# Mutations in a nanobody designed against a Spirochaetota cupin

The starting design was a 118-residue nanobody (VHH) directed at a cupin type-2 domain-containing protein from a Spirochaetota bacterium. All structures and binding outcomes described here came from computation, and none was measured.

Target sequence: MDEHQEGKNVSINADETDEILKRVYSRFREWDFTPPDTEALVFDFGLSDFETTGEVEFWIANEVDAGYCGKFLFVFDGQSCPLHHHRDKLETFFLLFGRVKMVYDGVERMMNPGDTLKVESGLDHGFTGVGPALLLEVSQPSIIRDNYFKNRNIPFGGNYRSE

Starting nanobody: QVQLVESGGGLVQAGGSLRLSCAASGSTVIIFLMGWYRQAPGKQRDFLAVIIFFGGPEYADSVKGRFTISRDNAKNTAYLQMNSLKVEDTAVYYCAAIVFSSEPKLYWGQGTQVTVSS

Predicted structure:
């Protein structure tokens, strides 16, 4: 049920991620940013078009019993975290580096460093890097089945039915 | 529950310096990041600087080279050193913080007035 643990099962395989992570860590060095000492998770959301729809996640904690979660979300220029909502989880994004075009509850706005967005349960959101960008997500615990993607081709989440 | 208390504001002449402090208190909290914002009358709140638990600081372009953020983790306190102050820096300065909690929000202080006179 823990999204951090289950995410390892739906992330891109290690052999395919070395070049991607090299690019990510190169950008982190330019930003003088040190990510958490946790395994990076590279997602293409099962769509096999990573550069268009994808992100790289660095998890800080997902404490289901204590009731909190923190993670970093990295996107490249033009790369999108796809539109989705949560039924249970409340979350707040904080933009740390770069810029994103955020869509929230049907409204598009640019987020710059220092900007925040509180996302209410049930409201659709997604974002696209305008240049490479890094967001912090702080939230209630993350559960993979609490992700309800608009794109029904994504093969996981709360509205996915396995055969 | 987190409370943020700013201090160190006041009146200063242009070209002068001030150091702001923001102390975080409350139940057992783990402060993930602390930052500074400001708001002049009739204007939107502006981001100035942020410092995270295990990273370096990030600054708005408007204050790079003049402002320095730092933190003392043992005291749960962030500092904003403001040098070469200009009349345009006159504003209420707000501390903000993100903590690991079941209320995933940005916490705000009450603000401290900084007035820069020519």
């Amino acid at each position: 049920m823990d999204e951090h643990q289950e995410g390892k099962n739906v992330s891109i395989n290690a052999d395919e991620t070395d070049e991607i992570l090299k690019r990510v860590y190169s950008r982190f060095r330019e930003w003088d940013f040190t990510p958490p000492d946790t395994e990076a998770l590279v997602f293409d959301f099962g769509l096999s078009d990573f550069e268009t729809t994808g992100e790289v996640e660095f998890w800080i904690a997902n404490e289901v019993d204590a009731g909190y979660c923190g993670k970093f979300l990295f996107v490249f220029d033009g790369q999108s975290c796809p539109l989705h909502h949560h039924r249970d989880k409340l979350e707040t994004f904080f933009l740390l580096f770069g810029r994103v075009k955020m869509v929230y509850d049907g409204v598009e706005r640019m987020m710059n460093p220092g900007d925040t967005l509180k996302v209410e349960s049930g409201l659709d959101h997604g974002f696209t890097g305008v240049g490479p960008a890094l967001l912090l997500e702080v939230s209630q615990p993350s559960i993979i089945r609490d992700n309800y993607f608009k794109n029904r081709n994504i093969p996981f989440g709360g509205n996915y039915r396995s055969e | 529950q987190v409370q943020l208390v700013e201090s160190g504001g006041g009146l200063v002449q242009a070209g002068g310096s001030l150091r702001l402090s923001c102390a975080a208190s409350g139940s057992t909290v783990i402060i993930f990041l602390m930052g500074w914002y400001r708001q002049a009358p009739g204007k939107q709140r502006d981001f100035l600087a942020v410092i995270i638990f295990f990273g370096g600081p990030e600054y708005a372009d408007s204050v790079k080279g003049r402002f320095t953020i730092s933190r003392d983790n043992a005291k749960n306190t962030a500092y904003l050193q403001m040098n070469s102050l200009k009349v345009e820096d006159t504003a209420v300065y707000y501390c903000a913080a993100i903590v690991f909690s079941s209320e995933p929000k940005l916490y705000w202080g009450q603000g401290t007035q900084v007035t820069v006179s020519s």

Residues are numbered sequentially along each chain, not by an antibody scheme. The nanobody lay across a largely hydrophobic surface of the target's strands. In CDR1, Phe32 and Leu33 met a patch including target Phe72, Phe94 and Leu136, while CDR2 extended from target Phe94 to Phe97 and the loop around Pro36. CDR3 covered target Tyr68, Leu90 and Val138, and its backbone hydrogen-bonded to target Thr92 and Gln140. Framework residues Tyr37 and Phe47 rested against target Gly114.

Each mutant was compared with the parent sequence, meaning the best design up to that point. Mutations always refer to the nanobody.

## Pro104→Asn

Pro104 in CDR3 lay against target Leu90, Glu91, Val138 and Ser139, with a backbone hydrogen bond to Thr92. Predicted affinity fell sharply with asparagine, and the mutant could not be placed reliably on the target. A larger, polar side chain may have been hard to accommodate beside this backbone contact.

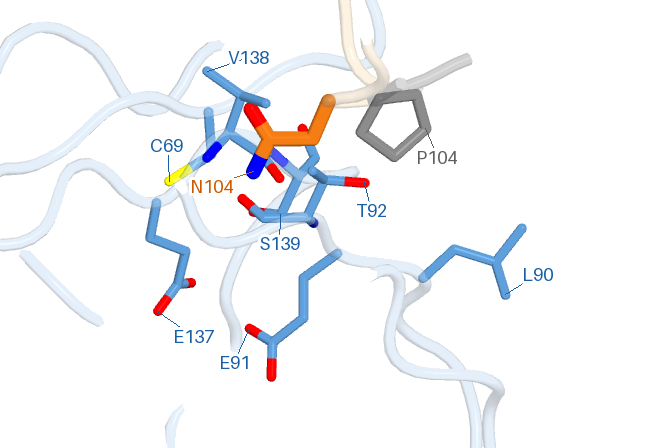
Pro104→Asn overlaid on the parent's pose near target Leu90, Thr92 and Val138, with the old side chain gray, the new one orange and target residues blue. The close-ups each come from a single predicted structure, whose polar contacts are dashed; only those that persist from model to model count as bonds in the text.

## Leu106→Gly

Leu106, also in CDR3, rested on target Thr116. The glycine mutant was a far poorer predicted binder, with no well-defined binding mode. Removing the side chain probably cost nonpolar contact and loosened the loop.

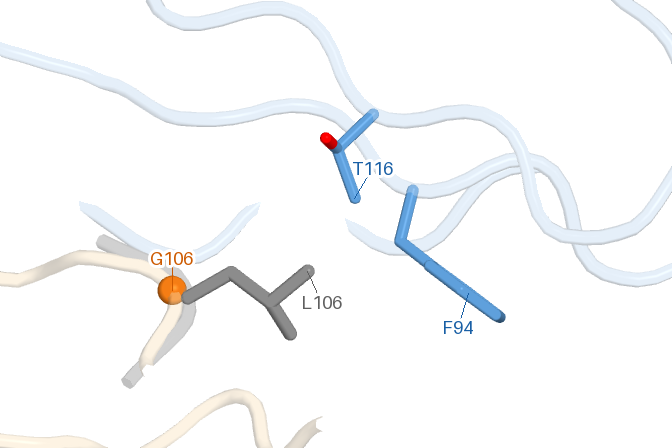
Leu106→Gly beside target Phe94 and Thr116.

## Phe100→Arg

The ring of Phe100 in CDR3 contacted target Ile60, Tyr68 and Gly70. Arginine was predicted to destabilize the complex severely, and no dependable arrangement emerged. A flexible, charged side chain presumably made a poor substitute for a flat ring on this nonpolar surface.

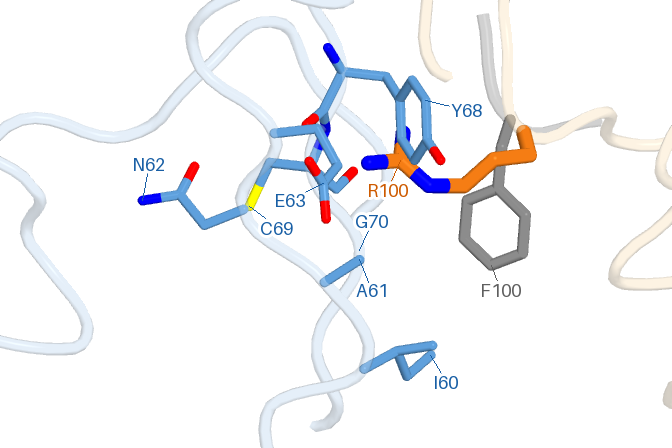
Phe100→Arg overlaid on the parent's pose near target Ile60, Tyr68 and Gly70.

## Phe100→Tyr + Pro104→Thr

This mutant added a hydroxyl to the ring facing target Tyr68 and replaced the proline beside target Leu90. It was expected to be a much weaker binder, and its position on the target was uncertain. Either new hydroxyl might have been buried without a partner, but the two effects could not be separated.

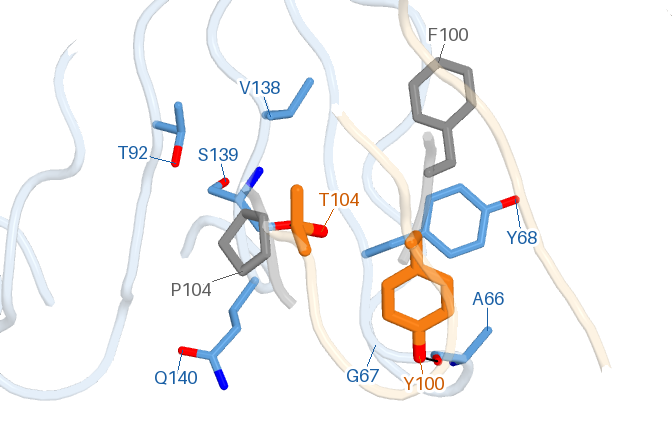
Phe100→Tyr + Pro104→Thr near target Tyr68, Thr92 and Val138.

## Leu33→Arg + Phe100→Leu

Leu33 in CDR1 touched target Phe94, and Phe100 covered target Ile60 and Tyr68. Predicted affinity dropped steeply when both were replaced, leaving no trustworthy model of the complex. The charge beside Phe94, the loss of the aromatic ring, or both could have been responsible.

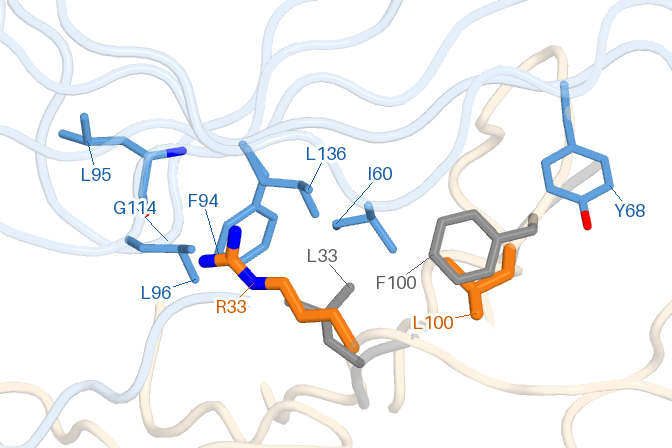
Leu33→Arg + Phe100→Leu overlaid on the parent's pose near target Ile60, Tyr68 and Phe94.

## Leu106→Asn

Here the leucine on target Thr116 was exchanged for a polar residue of similar size. The result was a far poorer predicted binder without a settled orientation. Together with the glycine mutant, this suggested that the position needed hydrophobic character as well as bulk.

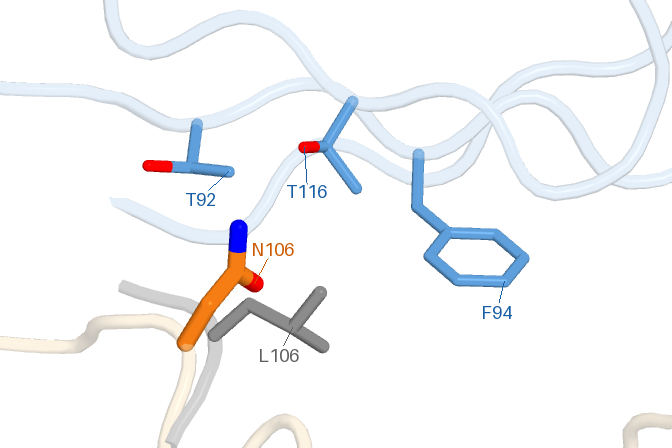
Leu106→Asn overlaid on the parent's pose near target Thr92, Phe94 and Thr116.

## Phe32→Leu + Pro104→Lys

Phe32 spanned target Ile60, Phe72 and Leu136, while Pro104 adjoined target Leu90 and Val138. The pair of mutations was predicted to destabilize the complex greatly, and no reliable interface was obtained. Leucine may have underfilled the first site or lysine crowded the second, but neither was tested alone.

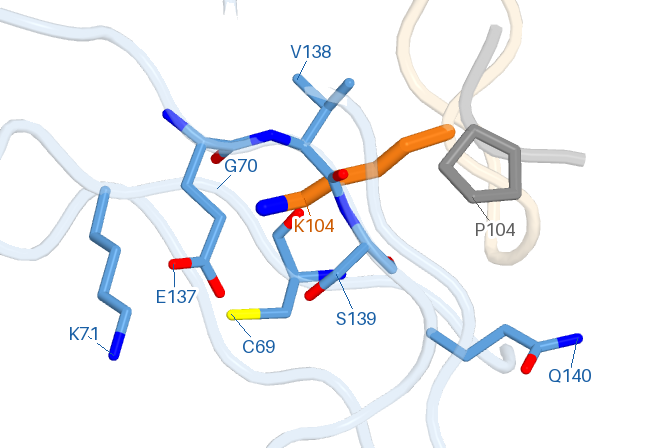
Pro104→Lys overlaid on the parent's pose near target Val138, Ser139 and Gln140.

## Leu33→Tyr

The leucine against target Phe94 was next replaced by an aromatic residue. This mutant was expected to bind far more weakly, and it could not be positioned with confidence. Tyrosine, like the earlier arginine, is longer and more polar than leucine and may not have fitted the space.

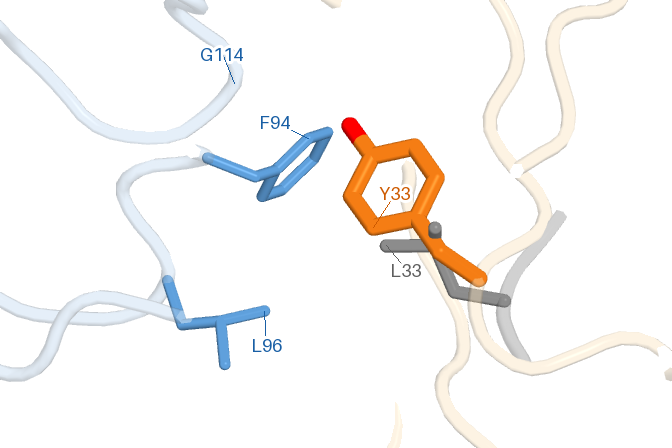
Leu33→Tyr overlaid on the parent's pose near target Phe94, Leu96 and Gly114.

## Pro104→Ala

Alanine replaced the proline that touched target Leu90, Glu91, Val138 and Ser139. Predicted affinity rose, and the mutant became the parent sequence. Ala104 kept the contacts with Leu90 and Ser139 and the backbone hydrogen bond to Thr92. Since it gained no partners, the contacts did not explain the improvement, although a small side chain without proline's ring may have let the backbone settle more comfortably.

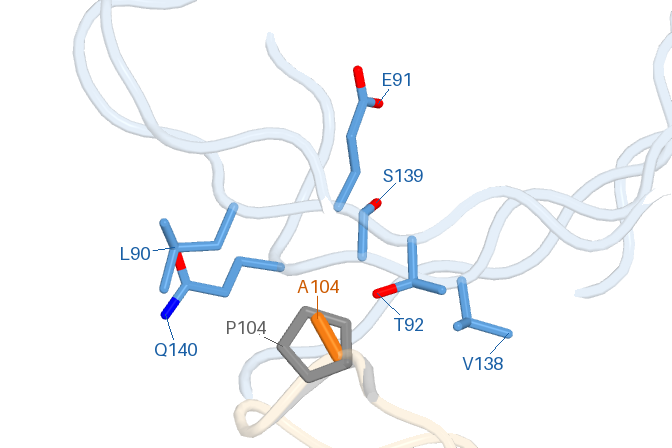
Pro104→Ala near target Leu90, Thr92 and Ser139.

## Ile98→Tyr + Leu106→Pro

Ile98 in CDR3 sat among target Phe94, Leu136 and Val138, whereas Leu106 only grazed target Phe94 and Thr116 in this parent. The double mutant was a much poorer predicted binder with no clear binding mode. Tyrosine could have overfilled the hydrophobic patch, and proline could have distorted the end of CDR3.

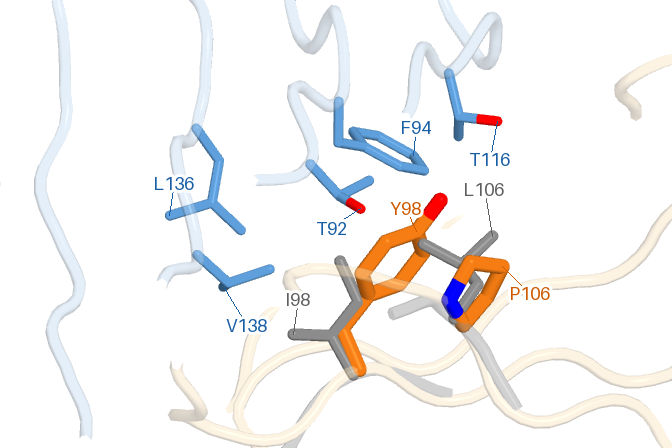
Ile98→Tyr + Leu106→Pro overlaid on the parent's pose near target Phe94, Thr116 and Val138.

## Ser101→Gly

Ser101 in CDR3 made only glancing contact with target Gly67, Tyr68 and Ser139. Predicted affinity fell sharply with glycine, and the modelled complex became unreliable. Such light contacts hardly accounted for the loss, so the serine may have helped to shape the loop.

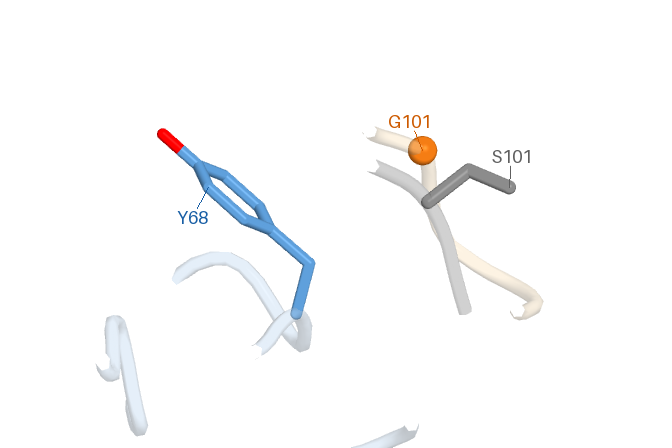
Ser101→Gly beside target Tyr68.

## Glu58→Thr

Glu58 in CDR2 lay against target Phe97. Threonine was predicted to stabilize the complex and was carried forward alongside Ala104. Thr58 kept the Phe97 contact, and a short, uncharged side chain probably suited the aromatic surface better than a carboxylate.

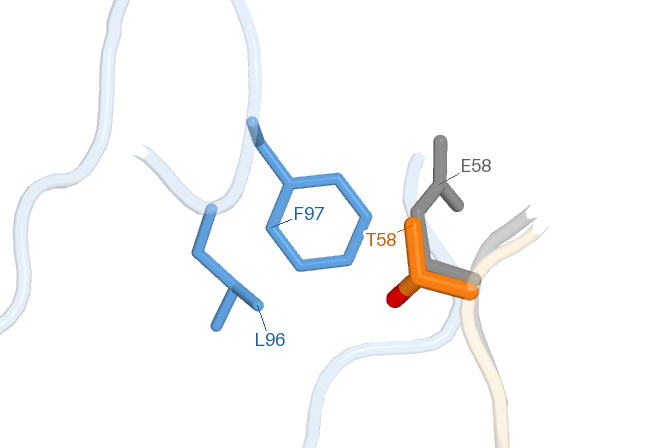
Glu58→Thr beside target Leu96 and Phe97.

## Ser101→Ala

This mutation removed just the hydroxyl of the serine that brushed target Gly67, Tyr68 and Ser139. The mutant was expected to be a much weaker binder. Ala101 had no consistent target contact, and the surrounding interface shifted. Nanobody Phe100 lost target Ile60 and Gly70, Phe32 exchanged target Phe72 for Val138, and Leu33 gained target Leu136. Both mutants at position 101 thus suggested that the hydroxyl helped hold CDR3 in place.

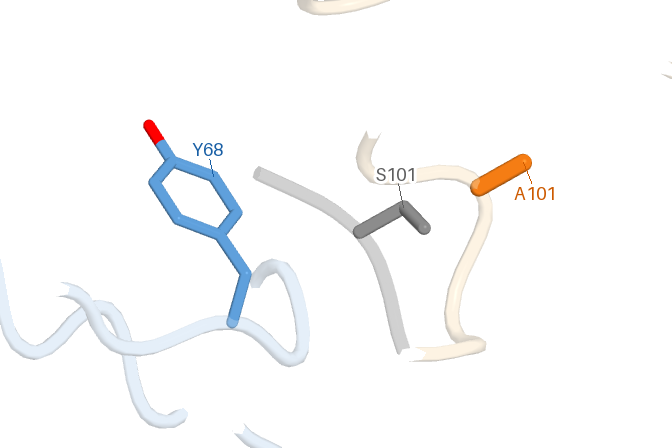
Ser101→Ala beside target Tyr68.

## Ala104→Met

In the current parent, Ala104 touched target Leu90, Glu91 and Ser139 and hydrogen-bonded through its backbone to Thr92. Methionine lowered predicted affinity greatly. It kept that bond and the Ser139 contact but reached target Tyr68 and Gln140 instead of Leu90 and Glu91. Nanobody Ser102 lost its hydrogen bond to target Gln140, and Phe100 lost target Val138, although Phe54 gained target Ile60. The long side chain appeared to displace its neighbors, consistent with a site that favored small residues.

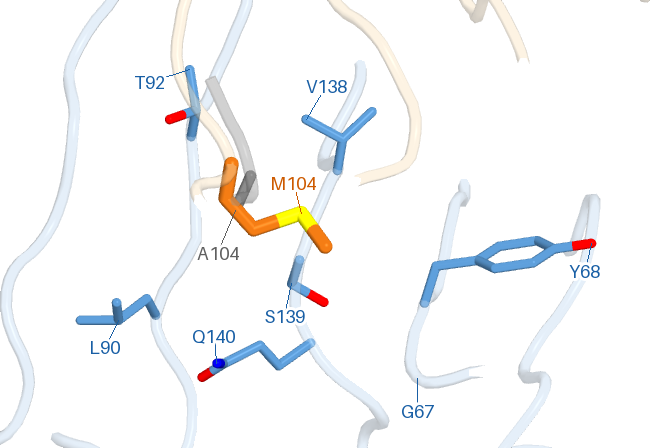
Ala104→Met near target Tyr68, Ser139 and Gln140.

## Phe54→Tyr + Leu106→Ile

Phe54 in CDR2 contacted target Pro36 and Phe72, and Leu106 rested on target Thr116. The double mutant was a better predicted binder and became the parent sequence. Tyr54 lay along target Thr34, Pro35 and Pro36 and hydrogen-bonded to the Thr34 backbone, giving up Phe72. Ile106 touched target Thr92 and Phe94 as well as Thr116, while Ala104 lost target Glu91. The new hydrogen bond and the broader packing were both plausible contributors, but neither mutation was isolated.

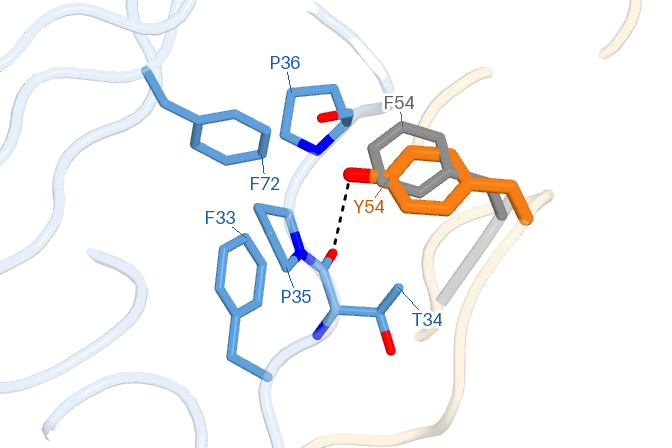
Phe54→Tyr near target Thr34, Pro35, Pro36 and Phe72.

## Thr58→Ala + Ser102→Arg

Thr58 now touched target Leu96 and Phe97, and the backbone of Ser102 in CDR3 hydrogen-bonded to target Gln140. Predicted affinity was essentially unchanged, so the parent was retained. Ala58 kept only Phe97, while Arg102 preserved the backbone bond and added contact with target Gly67. Both mutations may have been neutral, or their effects may have cancelled.

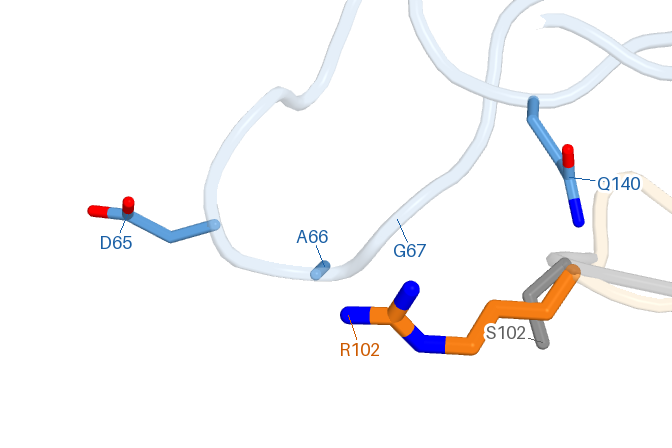
Ser102→Arg near target Asp65, Gly67 and Gln140.

## The resulting design and the target's preferences

The best design carried Phe54→Tyr + Glu58→Thr + Pro104→Ala + Leu106→Ile. It was expected to be a far stronger binder than the starting nanobody, and its interface was modelled with confidence.

Final nanobody: QVQLVESGGGLVQAGGSLRLSCAASGSTVIIFLMGWYRQAPGKQRDFLAVIIFYGGPTYADSVKGRFTISRDNAKNTAYLQMNSLKVEDTAVYYCAAIVFSSEAKIYWGQGTQVTVSS

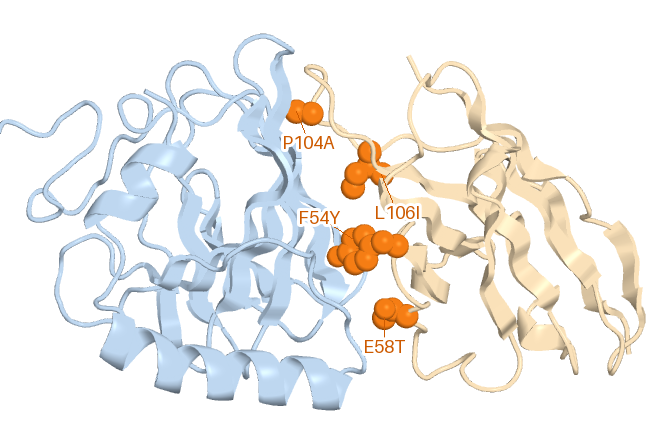
The final complex, with the target pale blue, the nanobody pale orange and the side chains that differ from the start as orange spheres.

The predictions favored a closely fitted hydrophobic core, with nanobody Phe32, Leu33, Ile98 and Phe100 covering target Ile60, Tyr68, Phe72, Phe94, Leu136 and Val138. In CDR3 they favored serine at 101, a small nonpolar residue at 104 and a branched hydrophobic one at 106, with the backbone hydrogen bonds to target Thr92 and Gln140 intact. In CDR2 they favored a short, uncharged residue at 58 against target Phe97 and, in combination with Ile106, a tyrosine at 54 bonded to the target Thr34 backbone. Framework Tyr37 and Phe47 remained against target Gly114 but were never varied.

The changes that the predictions disfavored were charge at 100, a longer and more polar residue at 33, loss of the hydroxyl at 101, bulk or polarity at 104, and glycine or a polar side chain at 106.